# Fitting a minibinder to a UPF0102 protein

Our target is D5S17_23030, a UPF0102 protein from Pseudonocardiaceae. The sequence we use may be just one domain of it.

Target sequence: MTTTATAELGTAGEQLATDHLTGHGMVILARNWRGRNGELDVIATDGDQLIVCEVKTRRAATVALPEDAVDDAKARRIRTLAQEWLDSHGLNACAVRYDIIAIIWPPDGTPQLRHIEEAF

Starting binder, 70 residues: DVDVDEIERIAERRVEEEFRGRSPSPSAILRTIYRIVRDVVREEIRDDDRDVDEAIQKIMDRLLDKFIRR

In silico complex, binder last:
Amino acid sequence: MTTTATAELGTAGEQLATDHLTGHGMVILARNWRGRNGELDVIATDGDQLIVCEVKTRRAATVALPEDAVDDAKARRIRTLAQEWLDSHGLNACAVRYDIIAIIWPPDGTPQLRHIEEAF
Amino acid sequence: DVDVDEIERIAERRVEEEFRGRSPSPSAILRTIYRIVRDVVREEIRDDDRDVDEAIQKIMDRLLDKFIRR
Repeated sequence: MTTTATAELGTAGEQLATDHLTGHGMVILARNWRGRNGELDVIATDGDQLIVCEVKTRRAATVALPEDAVDDAKARRIRTLAQEWLDSHGLNACAVRYDIIAIIWPPDGTPQLRHIEEAF
Repeated sequence: DVDVDEIERIAERRVEEEFRGRSPSPSAILRTIYRIVRDVVREEIRDDDRDVDEAIQKIMDRLLDKFIRR
């Protein structure tokens, strides 16, 4: 497994995630948005709220890992980055929902996507 | 095949008409722009246009900037 193959998997996973979101009526506002102290994977809206979505993609080559969770420190960083995005767009009073999209993409199989709404 | 500038212009006119003489909240602006952009895209874009999502993202960014951050 090479670094290039891992990066390609992440990019493919993010595309699958954004296709899933748009297929459910959301509009993508930003991808890989870089703030002062990190990056947000996907920012979308359903018209009523901002949806900040962390995308986690892995191959189905090992036993299950706790990759579908975002720990408290990462959750806090994501919330701070989301506030930074809102401030820069004048949307400070807008409600925000934090989701996780977990993708298991076997090398020779169909990807499995799990969308966890309000994950943190 | 997709004329991003034309779609944006159509959507902008509809947003302007919706808010003529009013000062809506940022949340109301987001909801209205979201609805109008989706409506215009559905009306103007054919099924086989693969650049639609990027175009929508650009149009949303431009309209949000115009109507919220002025």

The site centers on target strand residues Val27, Ile28, Leu29 and Thr45. Around them lie loops carrying Gly25, Gly47 and Leu91, and helices carrying Asp19, Thr22 and His89. The binder faces this surface with its second and third helices and its tail.

Every structure and outcome here is computed, and none has been measured. We compare each candidate with the incumbent, the best design so far, beginning with the starting binder.

## 1. P26E

Binder Pro26, at the beginning of helix 2, grazes target Gly90 and Leu91. Replacing it with glutamate is expected to reduce affinity sharply. No reliable pose emerges. Proline suits the first turn of a helix, so its rigidity may matter more than its faint contacts.

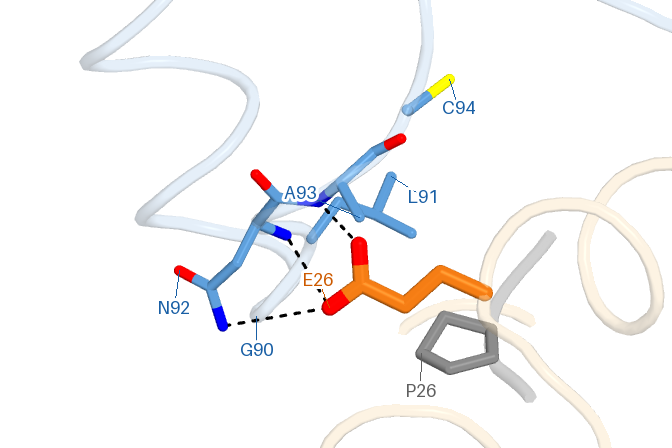
P26E near target Gly90 and Leu91, with the old side chain gray, the new one orange and target residues blue. Throughout, dashed lines are the polar contacts of just the one model drawn; the text follows the consensus of the predictions, so the two can differ.

## 2. R69L

In the tail, binder Arg69 rests against target Ser88 and His89 and hydrogen bonds to the Ser88 backbone. With leucine here, predicted affinity is essentially unchanged, and we keep the incumbent. Leucine touches only His89, which suggests that the hydrogen bond is dispensable.

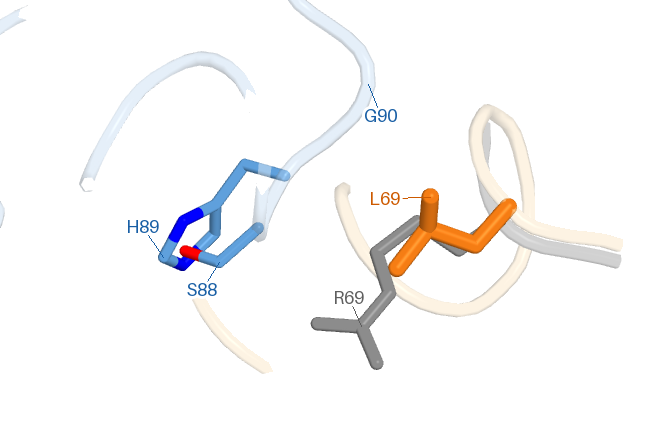
R69L beside target Ser88, His89 and Gly90.

## 3. L30A, R38K and I56L

Binder Leu30 brushes target Thr45, Gly47, Leu91 and Cys94. Binder Arg38 hydrogen bonds to the target's Gly25 backbone and touches Val27, which binder Ile56 also contacts. The predicted effect of changing all three is strongly negative. The binder finds no convincing placement, and we cannot tell which edit is responsible.

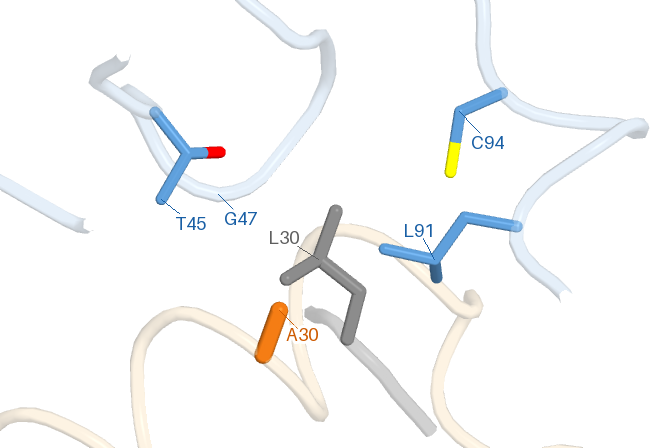
L30A among target Thr45, Gly47, Leu91 and Cys94.

## 4. P26I

Now a branched hydrocarbon replaces binder Pro26 and its light contact with target Gly90 and Leu91. This is expected to reduce affinity greatly, and the pose is uncertain. Charged and nonpolar replacements fare alike, pointing toward a need for proline's own shape.

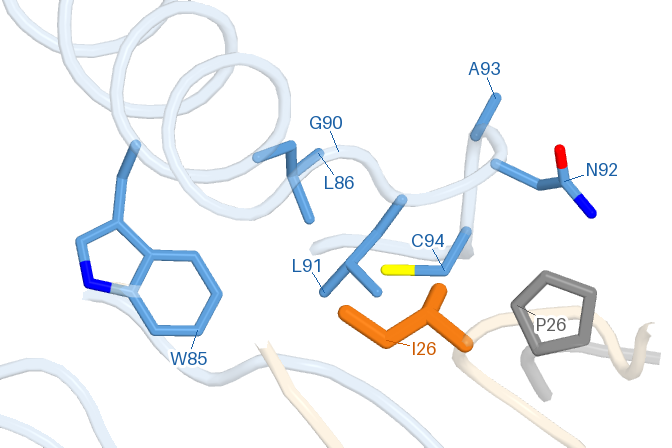
P26I near target Gly90, Leu91 and Cys94.

## 5. D53E, L64K and I68V

In helix 3, binder Asp53 touches target Thr22, near the like-charged Asp19, while binder Leu64 just reaches target Leu29. The tail's Ile68 lies against target Gly90 and Leu91. Together, the edits have a large negative predicted effect, leaving no trustworthy pose. Putting a charge near target Leu29 or trimming the tail's hydrophobic contact could each be costly.

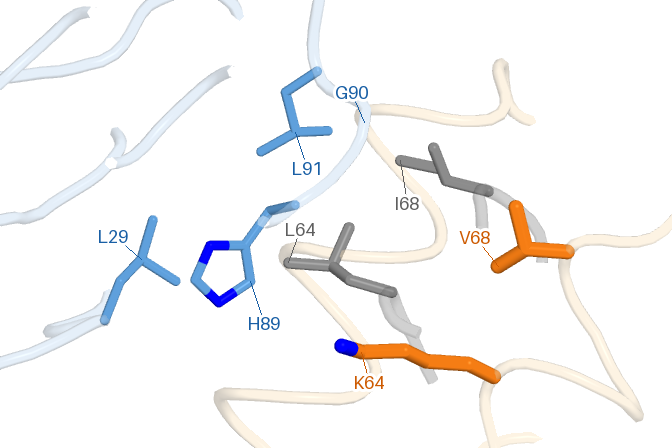
I68V and L64K with target Leu29, His89, Gly90 and Leu91.

## 6. S27I, R31Y and R69H

Binder Ser27 skims target Ala93 and Cys94, binder Arg31 forms a salt bridge with target Asp48, and binder Arg69 bonds to the target's Ser88 backbone. This combination is expected to reduce affinity.

The binder docks differently. Its Ile27 meets target Thr45, Asp48, Gln49 and Cys94, while its His69 has no lasting partner. Binder Tyr31 bonds to the target's Gly25 backbone and covers the patch that binder Tyr34 occupies in the incumbent. A second tyrosine may be competing for that spot.

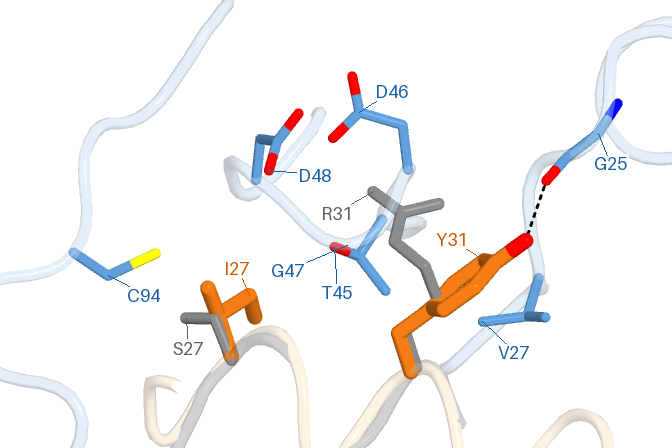
R31Y and S27I near target Gly25, Val27, Thr45 and Asp48, with the old binder laid onto the new pose.

## 7. Y34L

Binder Tyr34, in helix 2, lies across target Val27, Thr45, Asp46 and Gly47 and hydrogen bonds to the Gly25 backbone. With leucine, the predicted effect is strongly negative.

The pose shifts, leaving binder Leu34 against target Thr45 and Gln49. New contacts form elsewhere, but binder Met60 leaves target Val27. Leucine has neither a flat ring nor a polar tip, and probably cannot hold the helix in place.

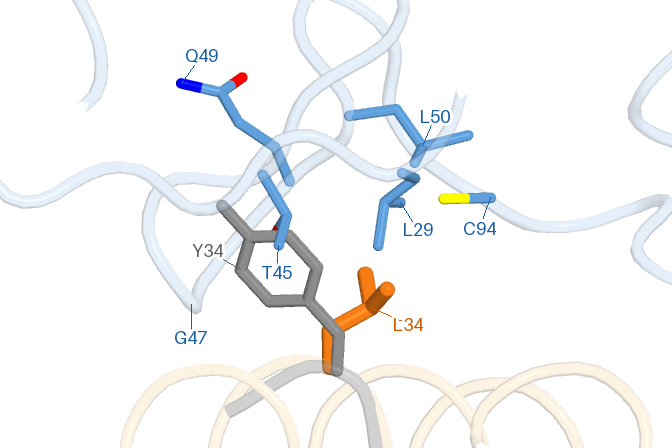
Y34L near target Thr45, Gly47 and Gln49, with the old binder laid onto the new pose.

## 8. L30I, D61A and R69S

Binder Leu30 lightly touches the target around Thr45 and Leu91, binder Asp61 grazes target His89, and binder Arg69 bonds to the target's Ser88 backbone. We expect these edits to reduce affinity severely. No dependable pose appears, so contacts cannot explain the result or separate the edits.

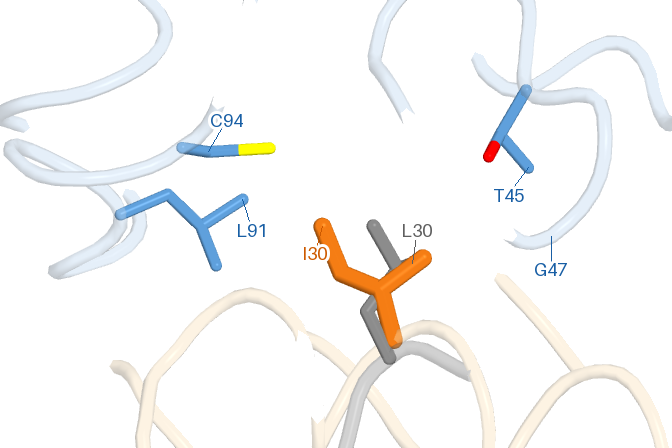
L30I beside target Thr45, Gly47, Leu91 and Cys94.

## 9. Y34Q

Glutamine replaces binder Tyr34, which covers target Val27 and Thr45 and bonds to the Gly25 backbone. The predicted effect is negative and large, with no settled pose. Glutamine can donate a hydrogen bond, so that ability alone seems insufficient without a ring.

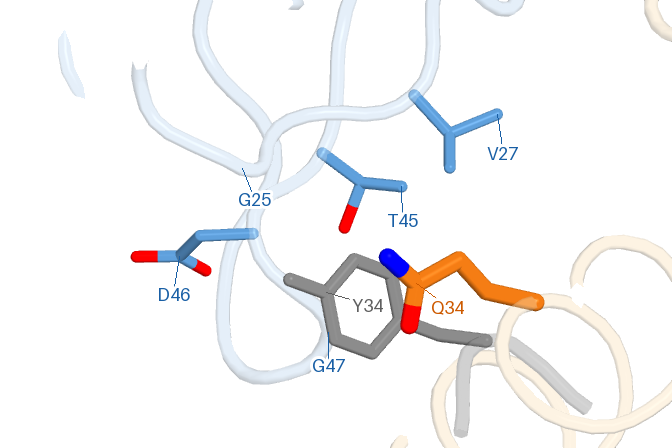
Y34Q facing target Gly25, Val27, Thr45 and Gly47.

## 10. L30H, Y34W and R38H

All three edits fall in helix 2. Binder Leu30 brushes target Thr45, while binder Tyr34 and Arg38 both bond to the target's Gly25 backbone. The set is expected to reduce affinity drastically, and no credible pose is found. Tryptophan may be too bulky, but either histidine could also contribute.

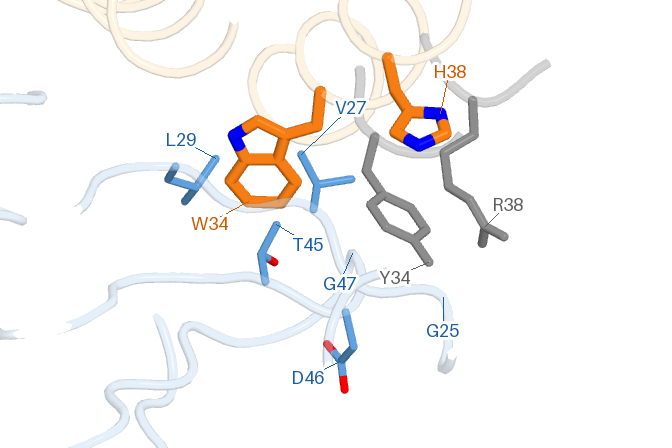
Y34W and R38H near target Gly25, Val27 and Thr45.

## 11. S27D

Binder Ser27, early in helix 2, makes glancing contact with target Ala93 and Cys94. Aspartate here has a strongly negative predicted effect. It packs against target Cys94, which hardly explains the loss, although moving a carboxylate out of water without a partner could be expensive.

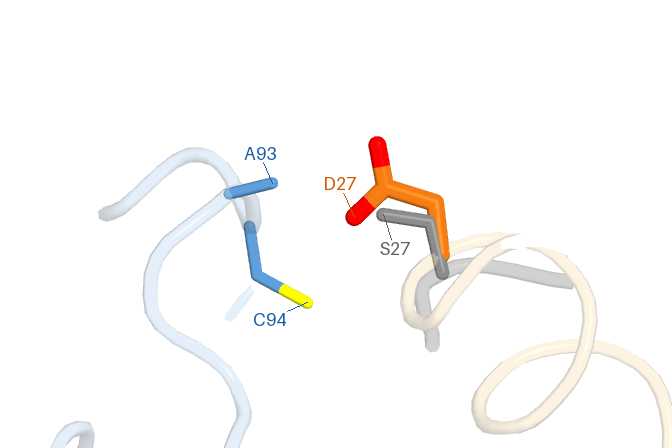
S27D next to target Ala93 and Cys94.

## 12. Y34H

Histidine replaces binder Tyr34 on the patch around target Gly25, Val27 and Thr45. It is expected to reduce affinity, though less than leucine or glutamine.

Histidine retains the backbone hydrogen bond and the same packing partners. Elsewhere, binder Asp61 bonds to target His89 and binder Ile56 loses target Val27. A ring with a donor seems to preserve the arrangement, with tyrosine's larger ring filling the space better.

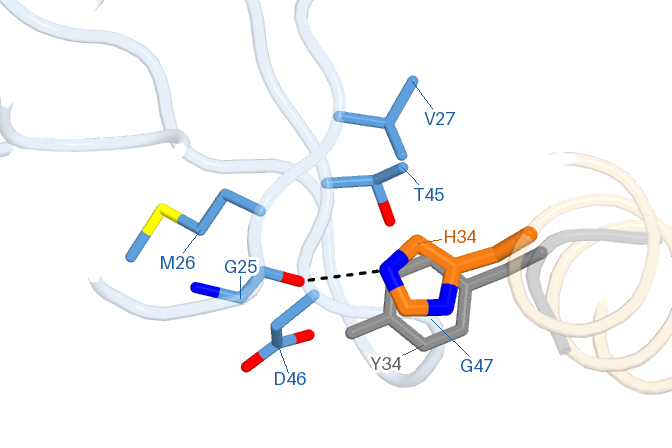
Y34H against target Gly25, Val27, Thr45 and Gly47.

## 13. D61N

Binder Asp61, in helix 3, only grazes target His89. Swapping its carboxylate for an amide is expected to enhance affinity, and this candidate becomes the incumbent.

Binder Asn61 hydrogen bonds to the target's Leu29 backbone, and binder Leu30 settles onto target Thr45. Asparagine can donate a hydrogen bond where charged aspartate only accepts, which probably suits this stretch of strand.

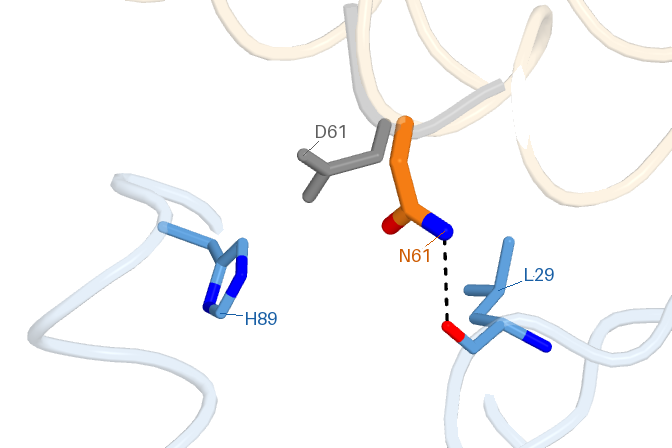
D61N with target Leu29 and His89.

## 14. R38P

Binder Arg38 touches target Gly25 and Val27 and bonds to the Gly25 backbone. With proline, the predicted effect is roughly neutral, so the incumbent stays with arginine.

Proline barely reaches target Val27. Binder Leu30 also loses target Thr45, and binder Asp53 loses target Thr22. These contacts don't explain the tolerance, especially for a residue that often disrupts helices, but the arginine appears nonessential.

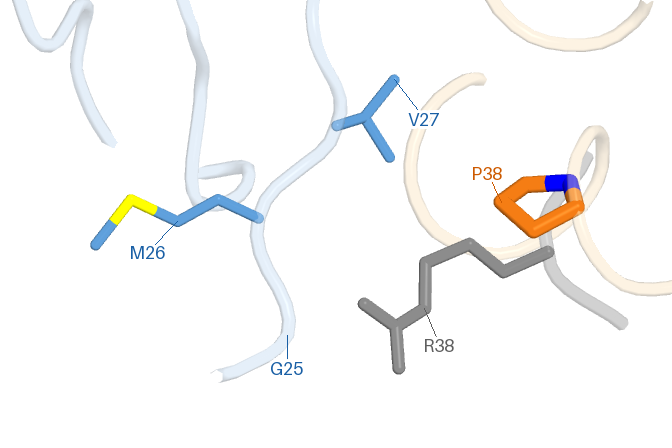
R38P near target Gly25, Met26 and Val27.

## 15. S27A, D53Q and Q57S

Binder Ser27 skims target Ala93 and Cys94. Binder Asp53 now hydrogen bonds to target Thr22, still close to Asp19, and binder Gln57 lies on target Ile28 and Leu29. The predicted effect is positive, and all three edits join D61N in the incumbent.

Binder Ala27 just touches target Cys94, and binder Gln53 packs on target Thr22 without a negative charge. Binder Ser57 bonds to the target's Ile28 backbone, binder Asn61 adds packing on target Leu29, and binder Arg69 gives up its hydrogen bond. Less repulsion and a closer fit to the strand are plausible reasons, though no edit is isolated.

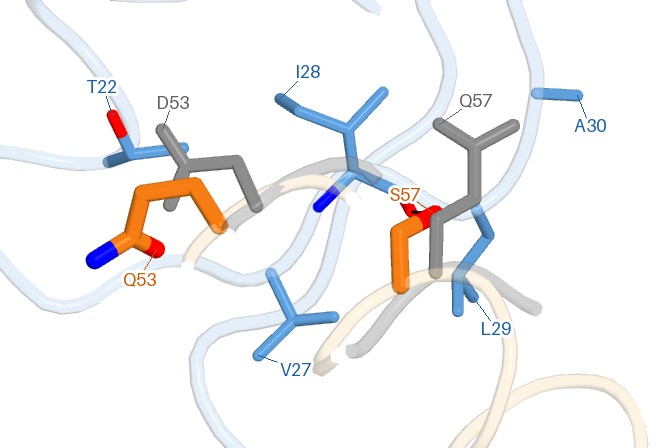
Q57S and D53Q along target Thr22, Val27, Ile28 and Leu29.

## 16. P26K, S57A and L64F

Binder Pro26 grazes target Gly90, Leu91 and Cys94, binder Ser57 bonds to the target's Ile28 backbone, and binder Leu64 now packs on target Leu29. These edits are expected to reduce affinity substantially.

Binder Lys26 contacts target Gly90 and Leu91, binder Ala57 loses the hydrogen bond, and binder Phe64 packs instead on target Trp85, His89 and Leu91. Binder Asn61 picks up the target's Ile28 backbone, while binder Arg38 releases target Gly25. The new contacts apparently fail to offset the losses, which include the proline.

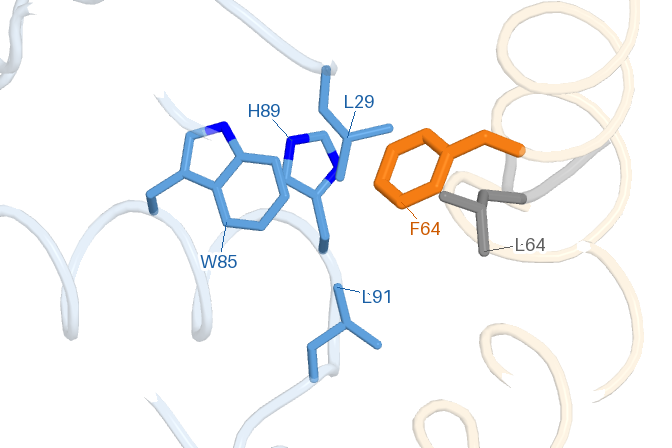
L64F among target Leu29, Trp85, His89 and Leu91.

## 17. N61D

Binder Asn61 packs on target Leu29 and bonds to its backbone. Restoring aspartate has a negative predicted effect. The side chain keeps no steady target contact, so the amide seems to matter in this newer background too.

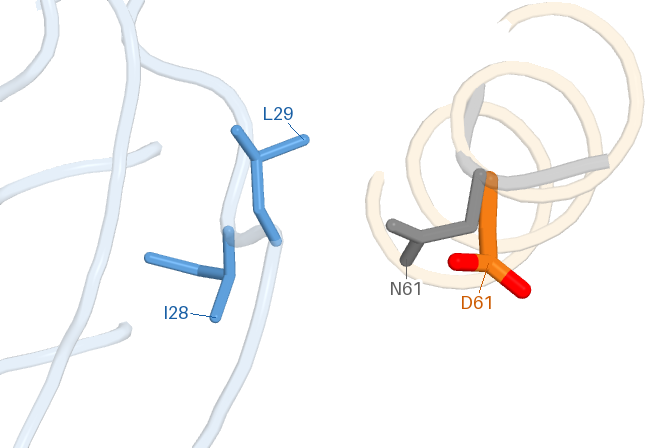
N61D beside target Ile28 and Leu29.

## 18. P26E, Q53D and R70L

Binder Pro26 brushes the target loop around Leu91, binder Gln53 rests on target Thr22, and the binder's terminal Arg70 grazes target Ser88 and His89. This candidate is expected to reduce affinity.

Binder Glu26 bonds to the backbones of target Asn92 and Ala93, binder Asp53 bonds to target Thr22, and binder Leu70 has no stable partner. Meanwhile, binder Leu30 leaves target Thr45 and binder Met60 leaves target Leu29. The added hydrogen bonds may come at the expense of central packing.

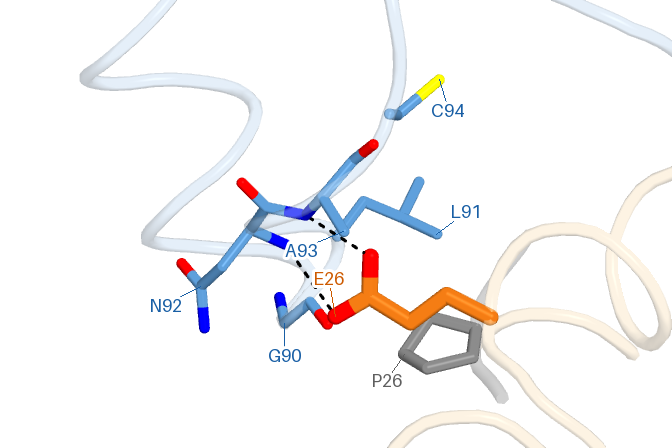
P26E beside target Leu91, Asn92 and Ala93.

## What this target wants

The best design is candidate 15, carrying S27A, D53Q, Q57S and D61N. Its modelled interface is confident, and its predicted affinity is far better than the starting binder's.

Final binder: DVDVDEIERIAERRVEEEFRGRSPSPAAILRTIYRIVRDVVREEIRDDDRDVQEAISKIMNRLLDKFIRR

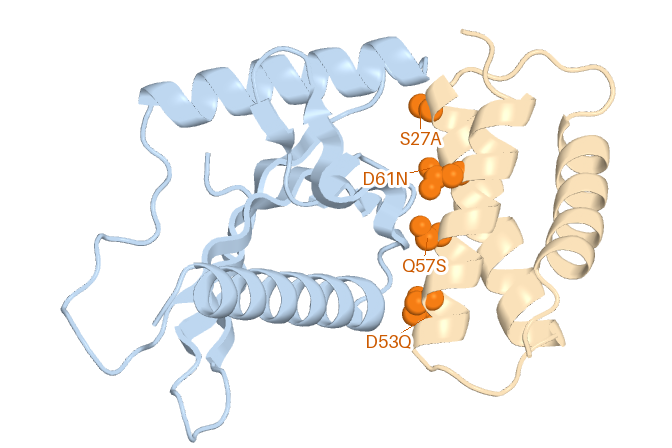
The final complex, with the target pale blue, the binder pale orange and side chains that differ from the start as orange spheres.

The predictions favor tyrosine at binder position 34, covering target Val27 and Thr45 while bonding to the Gly25 backbone. They also favor neutral polar side chains along the target strand: Asn61 for the Leu29 backbone and, with less direct evidence, Ser57 for the Ile28 backbone and Gln53 against Thr22.

Hydrophobic binder residues complete the modelled interface, though none is tested alone. Leu30 meets target Thr45, Ile56, Met60 and Leu64 cover target Val27 and Leu29, and Ile68 meets target Gly90 and Leu91. Binder Arg50, never edited, pairs with target Asp19, while binder Arg38 and Arg69 each tolerate at least one replacement.

Finally, the predictions favor keeping binder Pro26, keeping position 27 small and uncharged, and avoiding aspartate at 61 and perhaps 53. Added contacts at the rim look like a poor trade when they loosen the fit along the target's central strand.